# Editing a nanobody against a Micrococcales phage-related protein

A lone tryptophan, set in a loop near a helix bearing aspartates and small hydrophobic side chains, marks this site on a phage-related protein from Micrococcales.

Target sequence: MRDVDIRAALIAGIRREHPDSTENRVWSELAVVLGASRVDVCLVNDTLTGWEIKSPRDNFDRLDAQIRHYDQVLDFAHIVVTSKDIQRARARVPARWGIVEAIEQDGVVSLRRRRQARRNRRVDPLSLAQLLWRNEAMDELGTRGVRGSWSKATRWDLWDALVAALTVEELRAAVRGRLKARPAREADRPYKQDGATLPQRAT

Starting nanobody: QLQLVESGGGLVQAGGSLRLSCTASGSTYNMGWFRQGPGKEREFVAYINLSSGNPYYADSVKGRFTISRDNAKNTLYLQMNSLKSEDTAVYYCAANSYETGFKKVWGKGTRVTVSS

Predicted complex (target, then binder):
């Protein structure tokens, strides 16, 4: 079973469950914690939900770091594994993480929920703020009437101001709104905004 | 347990001045002031970056209010000058702390009433 087959089945399932494209956006490879990790698949709606795909060929060497980074920003997190790795997944991820089984039958991949995700109530406000592009951070501060010399401010100054001026719930709403509003591409690719960006069409 | 204690509220005439204080009982990441006017939602007033000392203000108070901190006393100040009736509110000290999982901790508030 290849990662691309599991990913395709996951995205198709998410879109069937969340058909309203004005309220739901699927985001692939969302960079979190300044690019320290990338979330394989995200759903952006009233929450930020993520899935980490571990295909049969993947190891779990980076999973502890991925768990820490995902839990800094995601409201709900899942691991997606095949049947052979279910018990390994249960032992490694926190109890609040969902577990999804990928099953291949007659060349078709289907998904089965083995454990439902529970809400993460310990998201990091600074890590949330860091998901915003420089211009988005400036706009959110401006919407709230927060004045500063933003043209000379560093990204860190803007992120600190967001954490100070917004509640965590306001940060969650701002991040979700900005992620939903960003320009669409054939395959949504996460990238960070720091005054220098990766080419958006490099495939 | 981080606690924030405000003081310095009271009744003041329009055009007057008042100084608010907030003492923190523990370590903070950021500190600032919010306010809630009658029938209104709580709104941002001012914040100070504790590391750089740089202040930030809501547009509605910039030029009239000054935020500052005394690190030795772990105390945040808000000097409010040229007060207007629109400044009438309960003023809350707020802080983010690593110990609270980065969520804001709020003081109980101090009432400021600006009379004509």
């Amino acid at each position: 079973m290849r990662d691309v087959d599991i990913r395709a089945a996951l995205i198709a399932g998410i879109r069937r469950e969340h058909p309203d494209s004005t309220e739901n956006r699927v985001w692939s490879e969302l960079a979190v914690v300044l690019g320290a990790s990338r979330v394989d698949v995200c759903l952006v709606n009233d929450t930020l939900t993520g899935w980490e795909i571990k295909s049969p060929r993947d190891n779990f060497d980076r999973l502890d770091a991925q768990i820490r980074h995902y839990d800094q920003v995601l409201d709900f997190a899942h691991i997606v594994v095949t049947s052979k790795d279910i018990q390994r997944a249960r032992a490694r991820v926190p109890a609040r993480w969902g577990i999804v089984e990928a099953i291949e039958q007659d060349g078709v991949v289907s998904l089965r929920r083995r454990r439902q995700a529970r809400r993460n109530r310990r998201v990091d406000p600074l890590s949330l703020a860091q998901l915003l592009w420089r211009n988005e951070a400036m706009d959110e501060l401006g919407t709230r009437g927060v004045r500063g010399s933003w043209s000379k401010a560093t990204r860190w100054d803007l992120w600190d101001a967001l954490v100070a001026a917004l509640t965590v719930e306001e940060l969650r709403a701002a991040v979700r709104g900005r992620l939903k509003a960003r320009p669409a591409r054939e395959a949504d690719r996460p990238y960070k905004q720091d005054g220098a960006t990766l080419p958006q069409r490099a495939t | 347990q981080l606690q924030l204690v405000e003081s310095g509220g009271g009744l003041v005439q329009a055009g007057g001045s008042l100084r608010l204080s907030c003492t923190a009982s523990g370590s903070t990441y950021n500190m600032g002031w919010f306010r809630q006017g009658p029938g209104k939602e709580r709104e941002f007033v001012a914040y100070i970056n504790l590391s750089s000392g740089n202040p930030y203000y809501a547009d509605s108070v910039k030029g009239r209010f000054t935020i500052s901190r005394d690190n030795a006393k772990n105390t945040l100040y808000l000097q409010m000058n040229s007060l207007k009736s629109e400044d009438t509110a309960v003023y809350y000290c707020a802080a983010n702390s690593y110990e609270t999982g980065f969520k804001k901790v709020w003081g109980k508030g101090t009432r400021v009433t600006v009379s004509s």

A script chose the replacements, making each mutant from the best design so far, called the template. Every structure and outcome here reflects a model's prediction, and none was measured. All replacements are in the nanobody, and every residue numbered above 120 belongs to the target.

## N30L/K103R

N30L/K103R ranked far better than the start and became the template. The starting nanobody could not be placed reliably on the target. Now L30 rested against helix residues D160, V163 and A164, while R103 lay against R122 and P125 and hydrogen-bonded to the R122 backbone, despite their shared positive charge. Both replacements looked useful, but neither was tested alone.

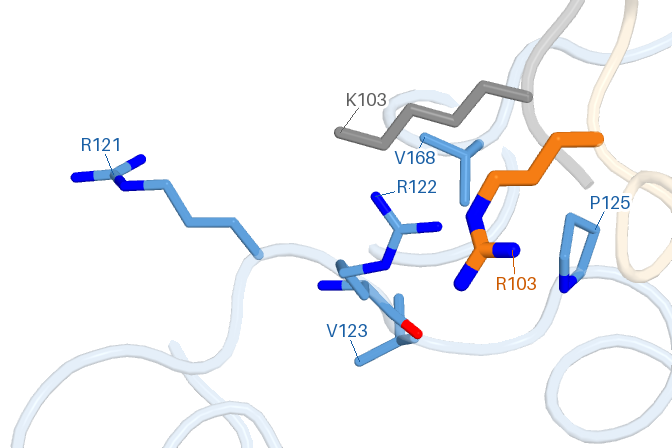
K103R near target R122 and P125, with the old side chain gray, the new one orange and target residues blue. Dashes in these pictures mark polar contacts in a single prediction; only those that persist from model to model count as bonds in the text.

## T28V/F102N

T28V/F102N was predicted to strengthen binding, and both replacements were kept. Position 28 made no lasting contact before or after. F102 had leaned on L126, whereas N102 touched both L126 and D124 and hydrogen-bonded to the latter. An amide suits a carboxylate neighbour, which may have outweighed the loss of nanobody Y29's hydrogen bond to D160.

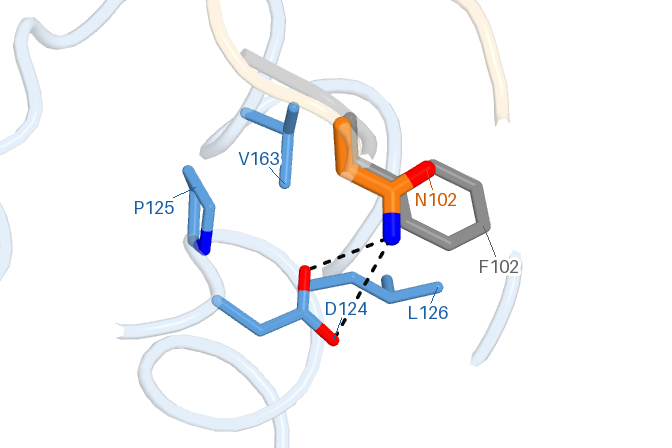
F102N beside target D124 and L126.

## Y29F/R103G

Y29F/R103G scored far below the template, with no dependable binding arrangement. Y29 had only grazed the helix, but R103 had contacted R122 and P125 and, in this template, bonded to the R121 and V123 backbones. Removing its side chain was the likelier cause.

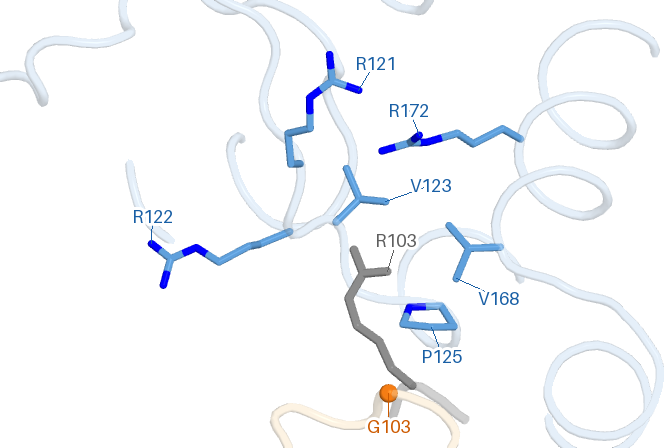
R103G beside target R121, R122, V123 and P125.

## N102V

N102V was predicted to destabilize the complex greatly. Valine kept the L126 contact but, lacking a polar side chain, lost the hydrogen bond to D124. Nanobody K104 also lost its bond to the L166 backbone. Hydrophobic contact alone apparently served position 102 poorly.

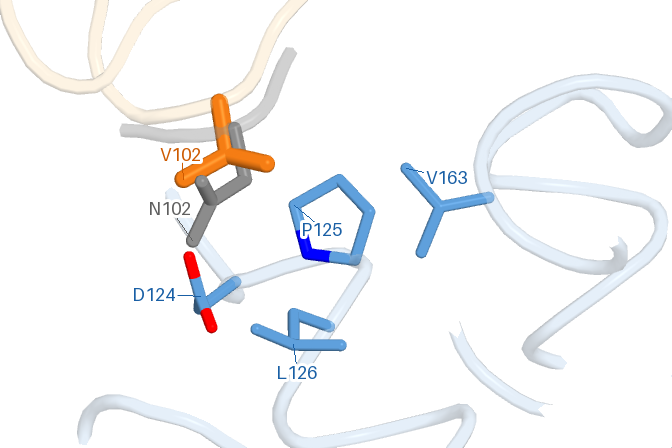
N102V with target D124, P125 and L126.

## R103W

R103W ranked far worse. Arginine's backbone bonds and its contacts with R122 and P125 gave way to an uncertain placement of the whole nanobody. A rigid indole probably could not mimic arginine's flexible reach and multiple hydrogen-bond donors.

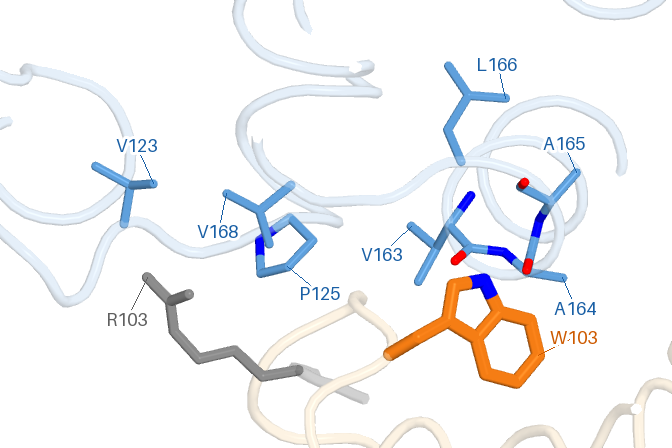
R103W overlaid on the template's pose, near target V123, P125 and V163.

## N102G/R103K

Predicted binding weakened sharply with N102G/R103K. G102 lost the D124 hydrogen bond, and K103 merely brushed P125, making none of arginine's backbone bonds. New contacts from nanobody Y56 and K104 did not compensate. Lysine preserved the charge without the contacts, though either replacement could explain the drop.

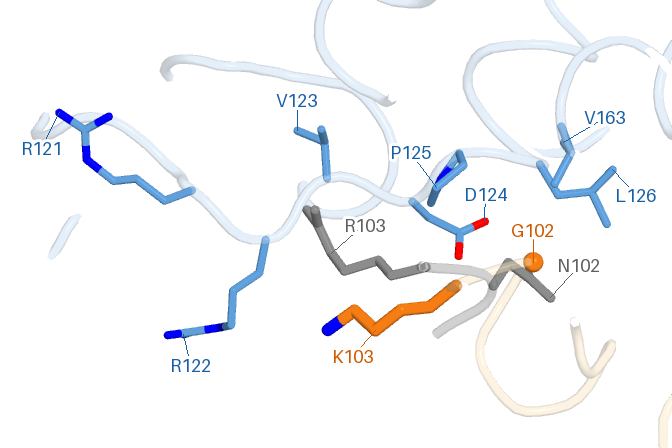
N102G/R103K along target residues R121 to L126.

## P55L

P55L scored above the template and was carried forward. Proline had skimmed R147, and leucine only skimmed R147 and G148, so local contacts did not explain the gain. Elsewhere, R103 traded its backbone bond with V123 for one with R122.

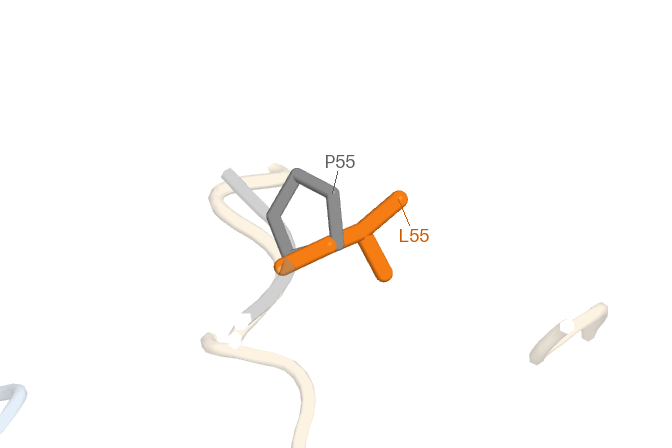
P55L, with no target residue near enough to draw.

## N49R/R103W

N49R/R103W ranked far worse and had no reliable placement. In the template, N49 had hydrogen-bonded to D160, and R103 to the R122 backbone. Since R103W had already done similar damage alone, this mutant said little about N49R.

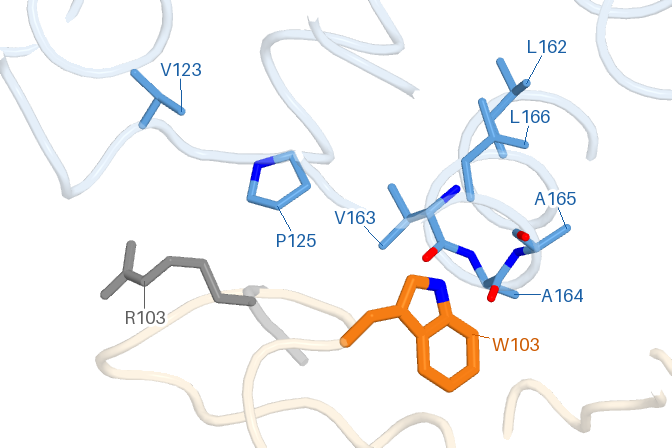
R103W superimposed on the template's pose, near target V123, P125 and L166.

## R103M

The R103M mutant was predicted to bind more weakly. Methionine kept contact with P125 and reached V168, but lost R122 and its backbone bond. A flexible, nonpolar chain seemed to do only part of arginine's job, even though it removed the like-charge pairing.

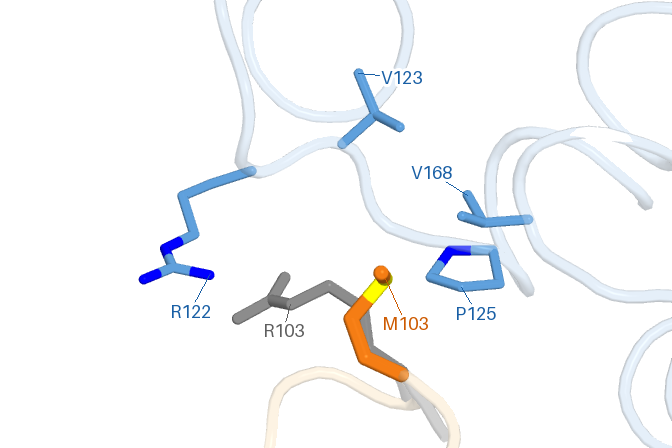
R103M among target R122, P125 and V168.

## K104F

K104F scored far below the template, leaving the complex poorly defined. Lysine had hydrogen-bonded to the V163 and A164 backbones near the end of the helix. Exposed carbonyls there suit an ammonium group, and a phenyl ring presumably offered no substitute.

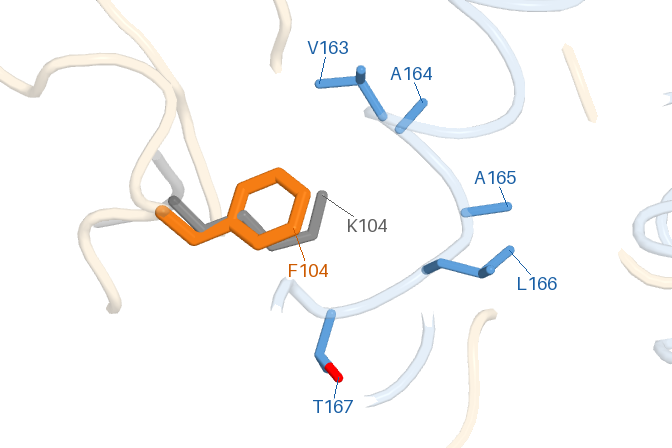
K104F laid onto the template's pose, beside target V163 to T167.

## L55E/K104V

A large predicted loss of stability followed L55E/K104V, and no convincing complex emerged. L55 had only lightly touched R147 and G148, while valine could not supply K104's bonds to the helix backbone. That echoed K104F, although the glutamate may have contributed.

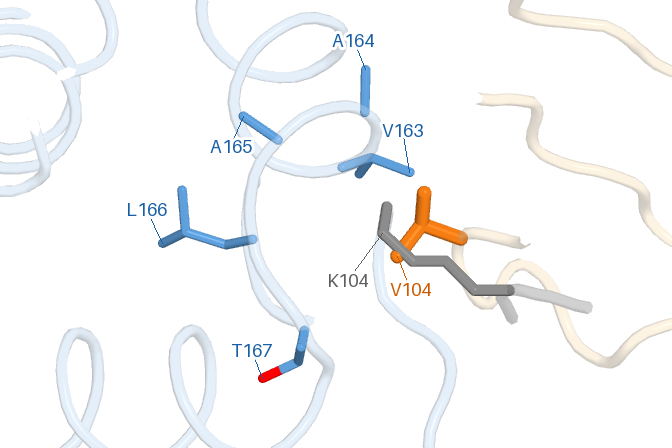
K104V near target V163, A164 and L166.

## Y56V

Y56V was predicted to weaken binding greatly. Tyrosine had spanned W150, the site's tryptophan, and helix residues A161 and A164. Valine reached only W150, suggesting it was too short to bridge loop and helix. R103 also lost its hold on R122, and new contacts between nanobody Y47 and A161 did not make up the difference.

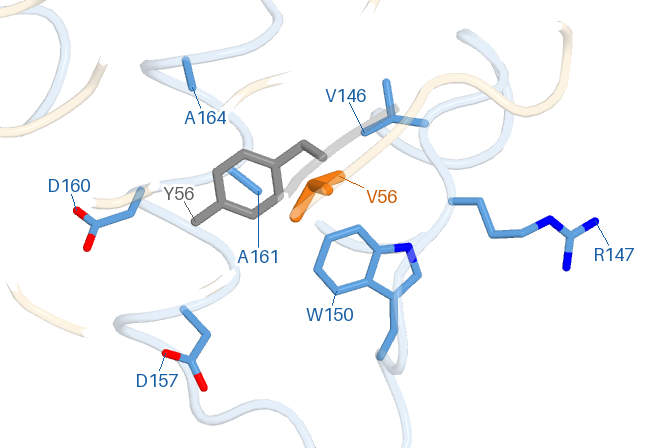
Y56V facing target W150, A161 and A164.

## L30I/N96L

L30I/N96L ranked far worse. Position 30 kept A164 but exchanged V163 for D160, while L96 pressed against V163, which asparagine had hardly reached. Y56 lost both helix alanines, and N102 no longer nestled against D124. The pair may have nudged the nanobody out of its fit.

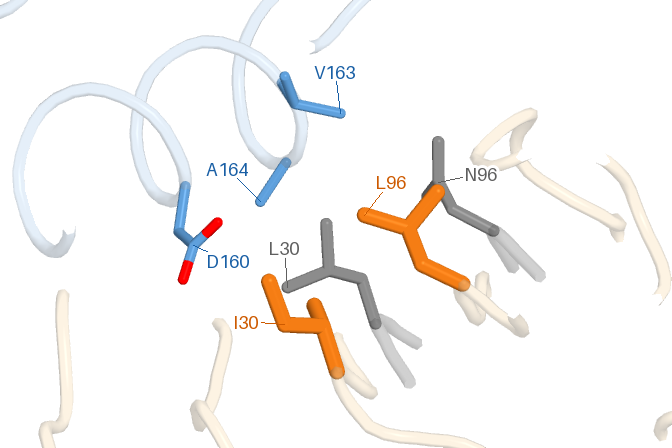
L30I/N96L against target D160, V163 and A164.

## Y47F/Y56L

Y47F/Y56L scored about level with the template and was not adopted. F47 preserved the A164 contact. L56 lost A164 but held W150 and A161, and nanobody N54 gained a hydrogen bond to D157. Unlike valine, leucine seemed long enough to bridge loop and helix.

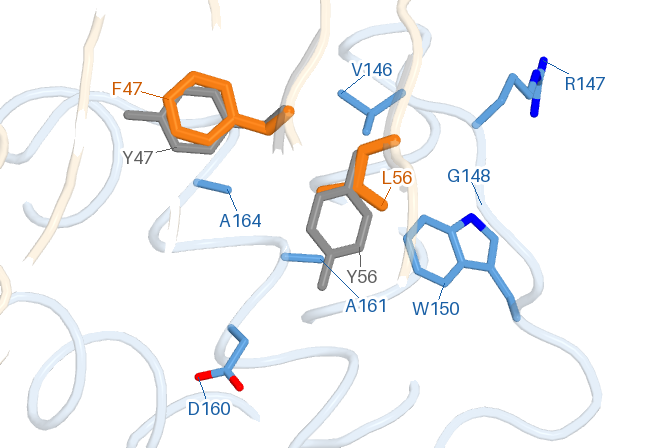
Y47F/Y56L near target W150, A161 and A164.

## Y47V/N102H

Y47V/N102H was predicted to bind much more weakly. V47 still met A164, but H102 only grazed D124 and P125, losing asparagine's hydrogen bond and its L126 contact. This pointed toward position 102 without isolating it.

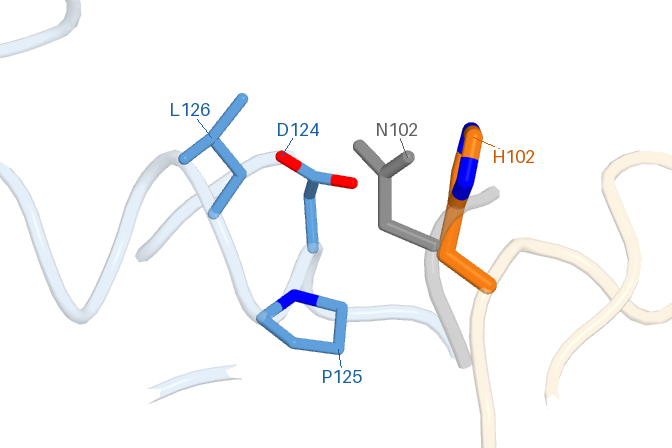
N102H beside target D124, P125 and L126.

## The resulting nanobody

The best design carried T28V/N30L/P55L/F102N/K103R. It ranked far better than the start, with a confidently predicted interface.

Final sequence: QLQLVESGGGLVQAGGSLRLSCTASGSVYLMGWFRQGPGKEREFVAYINLSSGNLYYADSVKGRFTISRDNAKNTLYLQMNSLKSEDTAVYYCAANSYETGNRKVWGKGTRVTVSS

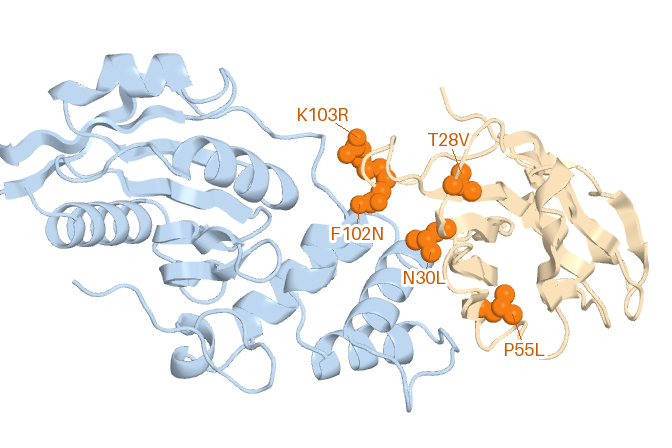
The whole final complex, with the target pale blue, the nanobody pale orange and side chains differing from the start as orange spheres.

## What this target wants

The predictions favored three consecutive hydrogen-bonding side chains on the binder: asparagine at 102 for D124, arginine at 103 for the backbone around R122, and lysine at 104 for the end of the helix. They also favored hydrophobic cover, with leucine at 30 against V163 and A164, and a side chain at 56 long enough to link W150 with A161. Leucine at 55 helped for unclear reasons.

Other modelled contacts were never tested individually. Nanobody F44 met V146 and A165, Y47 met A164, and N49 bonded to D160. Y57, D59 and K62 gathered around R147, with D59 forming a salt bridge.

The predictions argued against nonpolar or aromatic side chains at 102 to 104, valine at 56, and the L30I/N96L pair.